# Editing a nanobody against a bacterial DUF1330 protein

The target is a bacterial DUF1330 domain-containing protein: MIETLVGLHVVDAEVYAEYRRRMTPLLQSVGGGFRYDFEISQTLKAETPETINRLFIITFPNPKAREEFFKDSTYLEIKQALFERGVAATTIIAEYSRGSENQSEEEANSTRS

The starting nanobody, numbered sequentially along its chain: QVQLVESGGGSVQAGGSLRLSCAASGNTSRIAALGWFRQAPGKEREGVAALYLSRDSTYYADSVKGRFTVSLDNAKNTVYLQMNSLKPEDTALYYCAATKHNITFGGLGSWIMDYWGQGTQVTVSA

In silico complex, binder last:
Amino acid sequence: MIETLVGLHVVDAEVYAEYRRRMTPLLQSVGGGFRYDFEISQTLKAETPETINRLFIITFPNPKAREEFFKDSTYLEIKQALFERGVAATTIIAEYSRGSENQSEEEANSTRS
Amino acid sequence: QVQLVESGGGSVQAGGSLRLSCAASGNTSRIAALGWFRQAPGKEREGVAALYLSRDSTYYADSVKGRFTVSLDNAKNTVYLQMNSLKPEDTALYYCAATKHNITFGGLGSWIMDYWGQGTQVTVSA
């Protein structure tokens, strides 16, 4: 799993909500998802000047799935029509790999302990 | 939108230097990071160096740290990659790339980039 911690300055909540509605099935189709998703009431400290009022972790099974999603022509149409209007700034705060889980493809469905 | 045009590639002997240029044109006011990627034959494309404009800081891959320097001329909307002490393993097609996303971690991924140049070839002979 590869994961990205992203902060947004959402400036049109309705437009951004429609963006999420349209993009979510495409994200799911490549095995991606959101692990955490927060509306931020107040930023107390930030390294960069851009406002962050939405914070989430987006995840993908591997780098190829992530590349496929962000290059997808349907996604790019949705991004241009909605994301570009609803979001004034995007901040990529962290990127990391999460260790292997008990996935059905390679191993049993048990949890690590 | 944004167009990126690289120049300055060529052939050089090991130990030599080259300076790559990337001229940006179009609607550049929203660009938050500018950087360089490279792809050697049979290898994956990798991030080489970047300027993180919102943080006023730089990124360098471990393999080029201390040898390469990225810089920006705001007046010309041009980013440069000064490549010193070149090695045969630096041989690759070098791409300029830009994004509207602010990057605040110590890394550079191709999936983040919104705009790409066509590439300029760098060949370093032994």
């Amino acid at each position: 799993m590869i994961e990205t911690l992203v902060g947004l300055h959402v400036v049109d909540a309705e437009v951004y909500a429609e963006y999420r509605r349209r993009m979510t099935p495409l994200l799911q189709s490549v095995g991606g998802g959101f692990r955490y998703d927060f509306e931020i009431s107040q930023t107390l400290k930030a390294e960069t000047p851009e406002t962050i009022n939405r914070l989430f972790i987006i995840t993908f099974p591997n780098p190829k799935a992530r590349e496929e999603f962000f290059k997808d022509s349907t996604y790019l149409e949705i991004k241009q029509a909605l994301f570009e209007r609803g979001v004034a700034a995007t901040t990529i705060i962290a990127e990391y790999s999460r260790g292997s889980e008990n996935q059905s493809e390679e191993e049993a469905n048990s949890t690590r302990s | 939108q944004v167009q990126l045009v690289e120049s300055g590639g060529g052939s050089v002997q090991a130990g030599g230097s080259l300076r790559l240029s990337c001229a940006a044109s179009g609607n550049t006011s929203r660009i938050a990071a500018l950087g360089w990627f490279r792809q050697a034959p049979g290898k994956e494309r990798e991030g080489v160096a970047a300027l993180y404009l919102s943080r006023d800081s730089t990124y360098y891959a471990d393999s080029v740290k201390g040898r390469f320097t990225v810089s920006l001329d705001n007046a010309k909307n041009t980013v440069y990659l000064q490549m010193n002490s070149l090695k045969p393993e630096d041989t690759a097609l070098y791409y300029c790339a830009a994004t509207k996303h602010n990057i605040t971690f110590g890394g550079l991924g191709s999936w983040i980039m919104d705009y790409w140049g066509q590439g300029t070839q760098v060949t370093v002979s032994a």

All structures and binding changes here are model predictions, not lab measurements.

## CDR3 along the target's strand

The first candidate makes two edits in the nanobody's CDR3 loop, N102V and F105K. Asn102 shares backbone hydrogen bonds with the target's Thr90 and Ile92, bonds to the Thr90 backbone through its side chain, and rests on Thr91. Phe105 covers the target's strand from Ile92 to Glu95. Computed binding goes down. Valine keeps the backbone pairing, but lysine only grazes the strand, and the nanobody's Trp111 loses its hydrogen bond to the target's Glu95. A charged, flexible chain is probably a poor substitute for the ring, though either edit could be responsible.

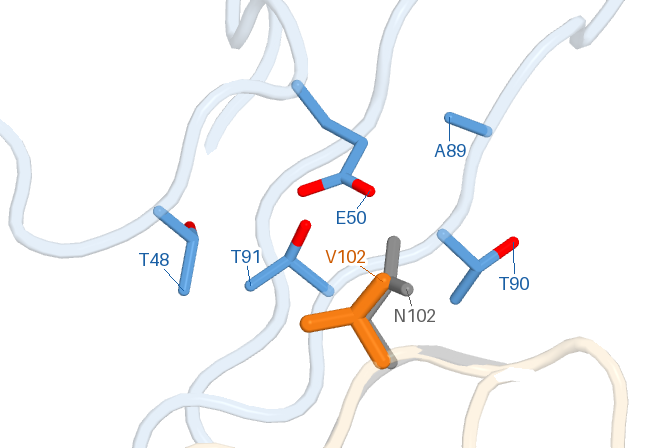
N102V beside the target's Thr48, Glu50, Thr90 and Thr91, with the old side chain gray, the new one orange and target residues blue. Each close-up shows one of several predicted models, with close polar atoms joined by dashes; a bond that most other predictions lack is treated as absent in the text.

Next come T104A and F105P, again on the starting design. Thr104 hydrogen-bonds to the backbone of the target's Ile92 through both backbone and side chain, next to Phe105's patch. The pair is expected to hurt badly, and the model cannot place the nanobody with confidence. Alanine has no hydroxyl, and proline removes the aromatic ring while constraining the backbone. Either could disrupt pairing with the strand.

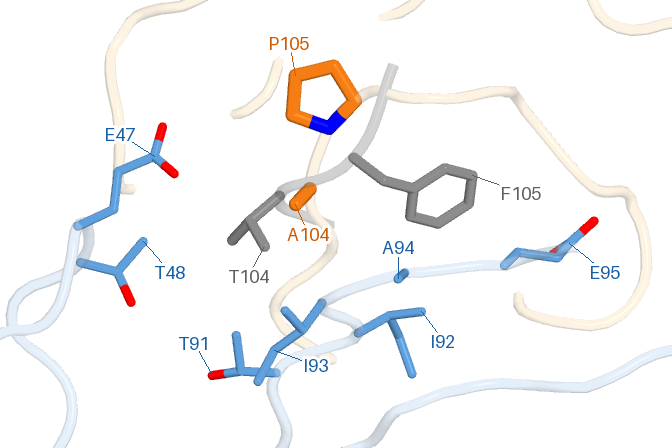
T104A and F105P laid onto the earlier design's pose, near the target's Thr91 to Glu95.

N102G, by itself, removes the side chain that lies on the target's Thr91. Computed binding drops sharply, again without a reliable pose. Glycine can still make backbone hydrogen bonds, so the likely trouble is lost packing or a loop too flexible to hold its shape.

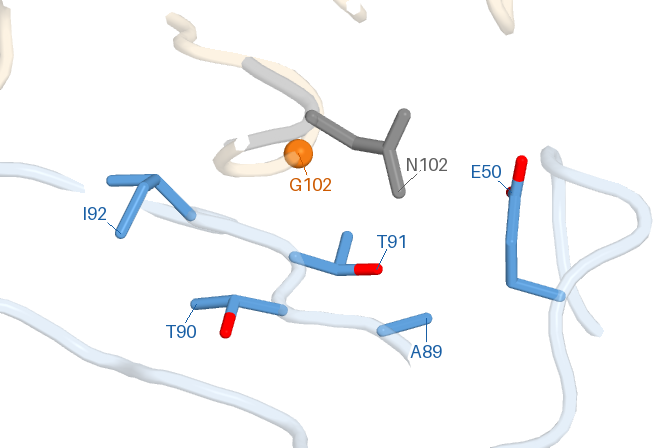
N102G laid onto the earlier design's pose, near the target's Glu50 and Ala89 to Ile92.

H101D replaces a histidine that sits against the target's Thr90 and Ile92. Computed binding goes up, and this candidate becomes the current lead. Aspartate touches the same residues, while the nanobody's Trp111 now reaches Ile92 as well. The smaller side chain may let the loop settle more closely, but the contacts show no salt bridge to credit to its charge.

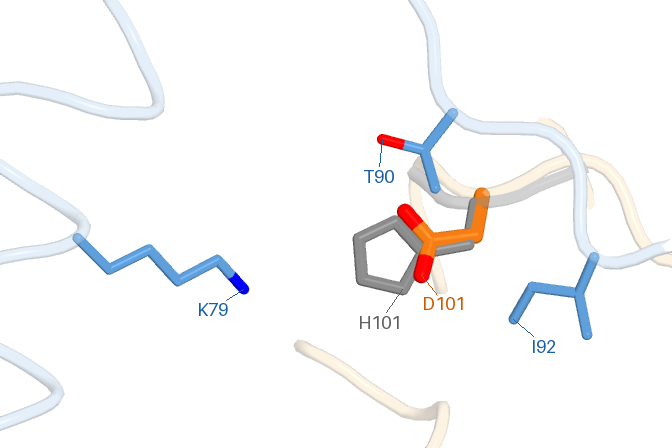
H101D with the target's Lys79, Thr90 and Ile92.

With Asp101 in place, N102Y and F105I change the asparagine at the target's Thr91 and the ring over Ile92 to Glu95. Together they are expected to hurt, so neither is kept. Tyrosine preserves the backbone pairing and reaches the target's Pro49, Glu50 and Ala89, while isoleucine loses Phe105's contact with Ile93. Thinner coverage of the strand may outweigh the tyrosine's reach.

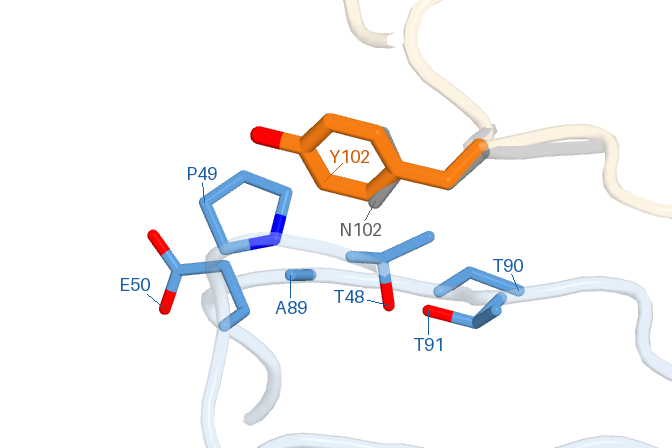
N102Y among the target's Pro49, Glu50, Ala89 and Thr91.

## The strand and its neighboring helices

T104I and D114Y replace the threonine bonded to the target's Ile92 and the aspartate that forms a salt bridge with its helical Lys79. Computed binding falls below the current lead's. Isoleucine packs along the strand but cannot make the hydroxyl's hydrogen bond, and tyrosine merely leans on Lys79. The nanobody's Phe105 and Trp111 also lose contacts. Greasy bulk seems a poor trade for these polar interactions.

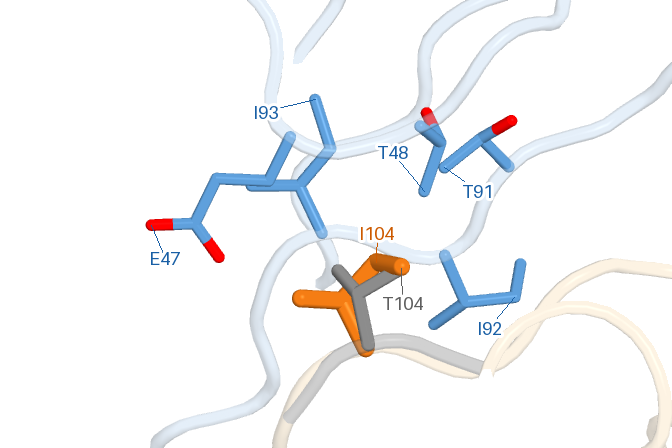
T104I against the target's Thr91, Ile92 and Ile93.

Another candidate combines D101T with W111F. Asp101 touches the target's Thr90 and Ile92. Trp111 spans its Thr4, Ile92 and helical Arg66 and Phe70, and hydrogen-bonds to Glu95. Computed binding goes down, leaving the current lead in place. Threonine keeps the aspartate's contacts, whereas phenylalanine loses Thr4 and the Glu95 bond. That points toward the smaller ring, which lacks tryptophan's NH donor, although the edits are not tested apart.

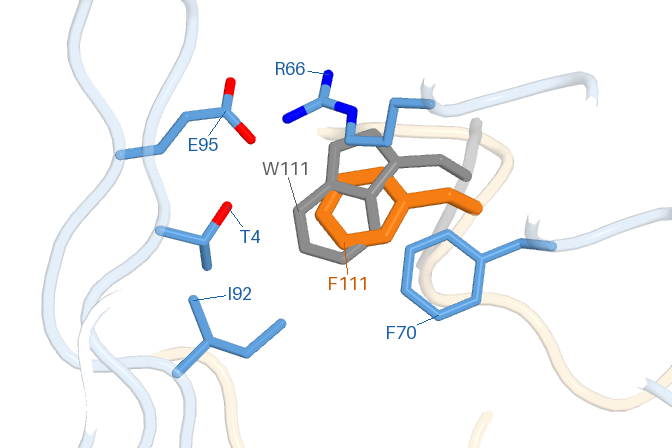
W111F amid the target's Thr4, Arg66, Phe70, Ile92 and Glu95.

G109L and I112A add a side chain at one CDR3 position and trim another. Gly109 has no consistent contact with the target, while Ile112 rests on the target's Ile92. The combination is expected to help, and both edits join the current lead. Leu109 now packs on Ile92, which Ala112 only brushes. The nanobody's Thr104 gains a hydrogen bond to the target's Ile93 backbone, while its Arg55 loses a salt bridge to Glu47. Leucine may cover Ile92 from a better angle, but neither edit can claim the gain alone.

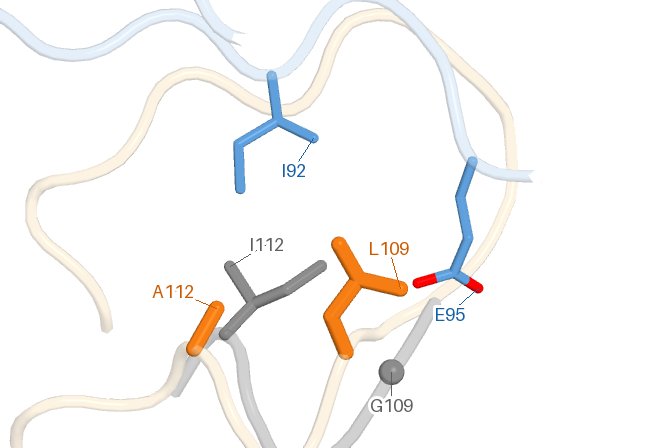
G109L and I112A near the target's Ile92 and Glu95.

## CDR3 from Lys100 to Phe105

K100Y and N102D alter the lysine that forms a salt bridge with the target's Glu84 and the asparagine on its Thr91. Computed binding goes down steeply. Tyrosine loses the bridge and hardly reaches Thr90, while aspartate retains only the backbone pairing. The nanobody's Arg30 also loses a hydrogen bond to the target's Ala88 backbone. Removing a positive charge and adding a negative one probably suits a surface bearing Glu84 and Glu50 poorly.

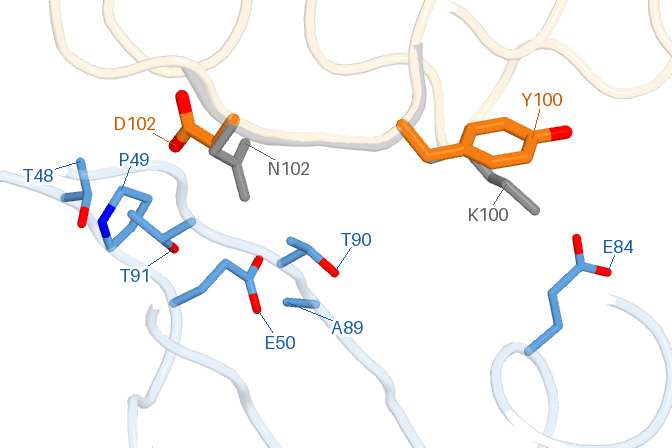
K100Y and N102D with the target's Glu50, Glu84, Thr90 and Thr91.

D101G and F105Y follow, changing the aspartate against the target's Thr90 and Ile92 and the ring along Ile92 to Glu95. This pairing is expected to hurt a great deal. Tyrosine touches the same residues as phenylalanine, but glycine leaves only a faint contact with Thr90. Lost packing and added flexibility at 101 are plausible causes, though a cost from tyrosine's hydroxyl cannot be excluded.

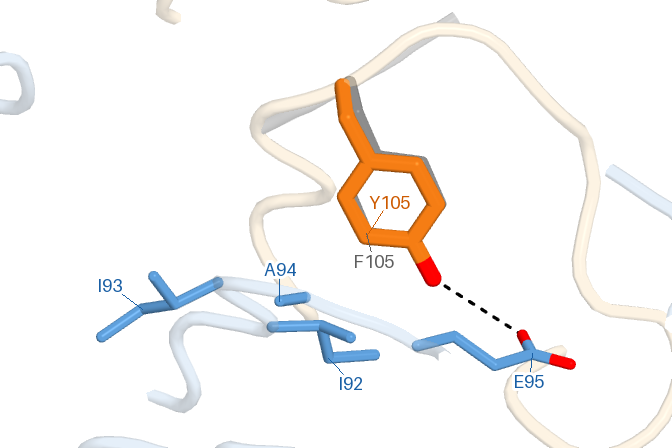
F105Y over the target's Ile92, Ile93, Ala94 and Glu95.

N102Q lengthens by one carbon the side chain that bonds to the target's Thr90 backbone. Computed binding stays about the same, and the current lead keeps asparagine. Glutamine preserves the backbone pairing and Thr91 contact, but its side chain now hydrogen-bonds to the target's Glu50. The swap of partners looks like an even trade.

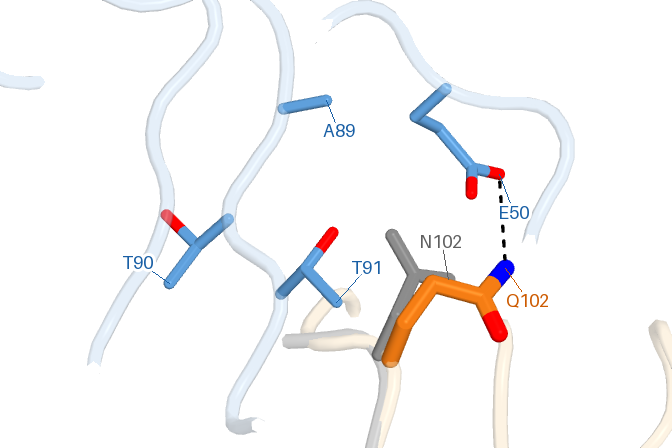
N102Q beside the target's Glu50, Thr90 and Thr91.

T104D and F105M return to the threonine, now bonded to the backbone of the target's Ile92 and Ile93, and its aromatic neighbor on the strand. Down goes computed binding, and both edits are dropped. Aspartate keeps the backbone pairing and touches the target's Thr48, but loses the hydroxyl's bonds. Methionine reaches only Ala94 and Glu95. Both changes plausibly loosen the hold on the target's isoleucines.

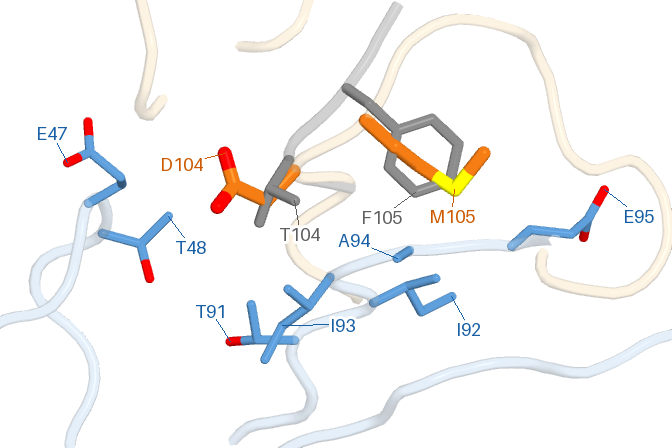
T104D and F105M with the target's Thr48 and Ile92 to Glu95.

## CDR1 and the target's loop

A32K, in CDR1, arrives together with N102Q. Ala32 makes no lasting target contact, and Asn102 sits at the target's Thr90 to Ile92. Computed binding goes up, making this the current lead. Lys32 forms a salt bridge with the target's Glu50, while Gln102 hydrogen-bonds to that same glutamate and packs on Thr48 and Thr91. Since N102Q alone makes little difference, the lysine probably drives the gain, perhaps with glutamine helping to position Glu50.

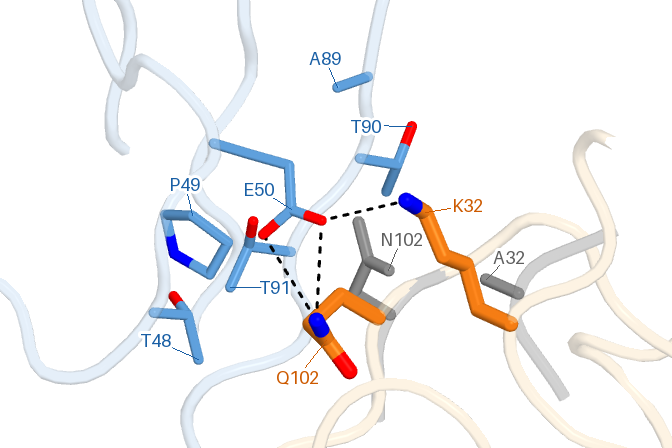
A32K and N102Q near the target's Thr48, Pro49, Glu50 and Thr91.

## The margins of the interface

G107L replaces a CDR3 glycine that has no regular contact with the target. The edit is expected to hurt and is not kept. Leucine finds no steady partner either, although the nanobody's Ile103 picks up the target's Ile92. The contacts do not explain the loss, but the loop may need glycine's backbone freedom here.

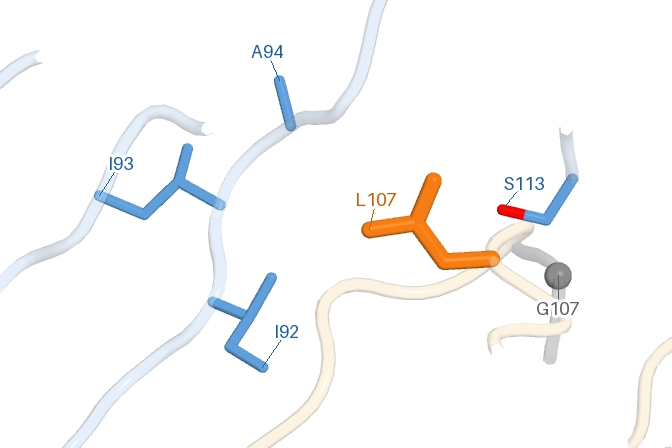
G107L, with the old binder laid onto the new pose, near the target's Ile92, Ile93 and Ala94.

S54G, in CDR2, is then paired with G107L on the same current lead, where neither Ser54 nor Gly107 steadily touches the target. Computed binding again goes down. Neither replacement gains a lasting contact. G107L alone could account for the result, so it says little about position 54.

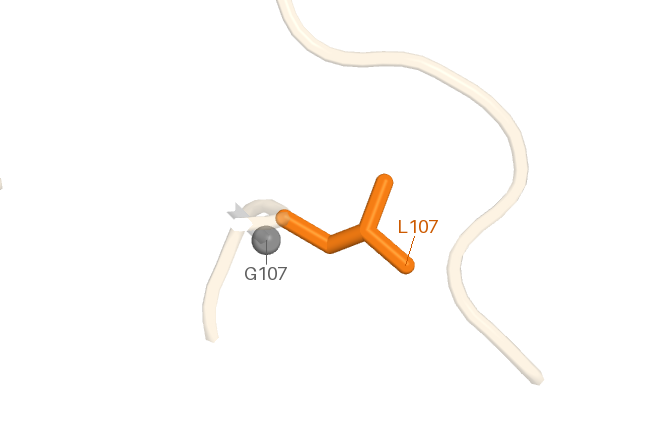
G107L, with no target residue close enough to be drawn.

L34I swaps a CDR1 leucine, also without steady target contact, for its isomer. Computed binding is essentially unchanged, and the current lead stands. Isoleucine likewise stays off the target, as might be expected of a conservative edit outside the contact surface.

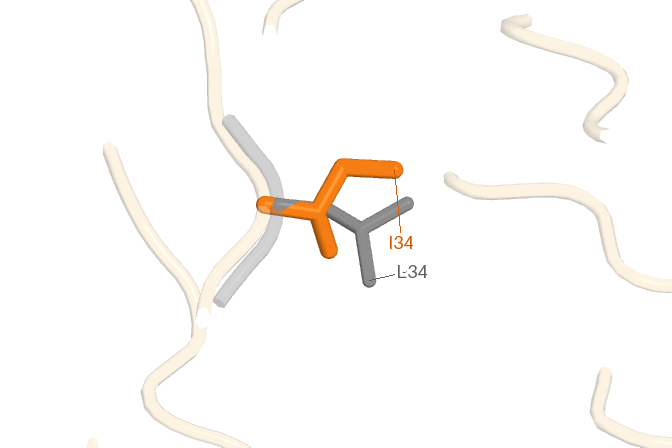
L34I, with no target residue near enough to show.

## The complete interface

The best design carries A32K, H101D, N102Q, G109L and I112A. Its computed binding is far above the starting design's, and its interface is predicted with confidence.

Its sequence is: QVQLVESGGGSVQAGGSLRLSCAASGNTSRIKALGWFRQAPGKEREGVAALYLSRDSTYYADSVKGRFTVSLDNAKNTVYLQMNSLKPEDTALYYCAATKDQITFGGLLSWAMDYWGQGTQVTVSA

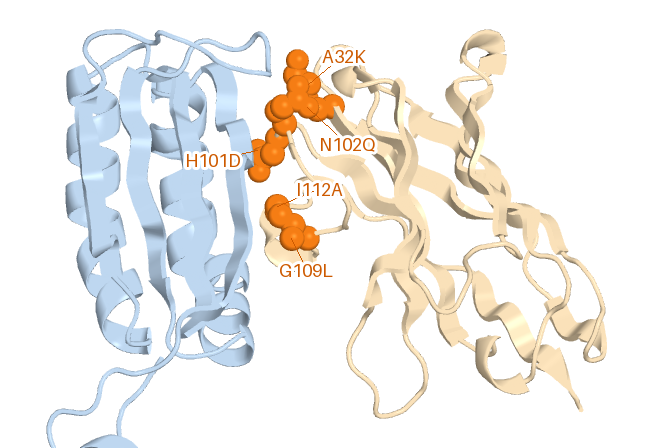
The whole final complex, with the target pale blue, the nanobody pale orange and side chains that differ from the start as orange spheres.

## What this target wants

The predictions favor a CDR3 whose backbone, at positions 102 and 104, pairs with the target's Thr90 and Ile92. They favor a neutral amide at 102, threonine's hydroxyl at 104 and a small aspartate at 101. Around that pairing, Phe105 covers the target's Ile92 to Glu95, Leu109 (alongside a trimmed Ala112) covers Ile92, and Trp111 spans strand and helix while donating a hydrogen bond to Glu95.

Complementary charges complete the modelled interface: the nanobody's Lys32 meets the target's Glu50, Lys100 meets Glu84, and Asp114 meets Lys79, although it also lies near the like-charged Glu84.

The clearest things to avoid are glycine at 102 and leucine at 107, each predicted to hurt alone. With less certainty, because these edits come in pairs, the predictions also disfavor glycine at 101, aspartate at 102, replacing Thr104 or Phe105, shrinking Trp111, and trading the salt bridges at 100 or 114 for aromatic bulk.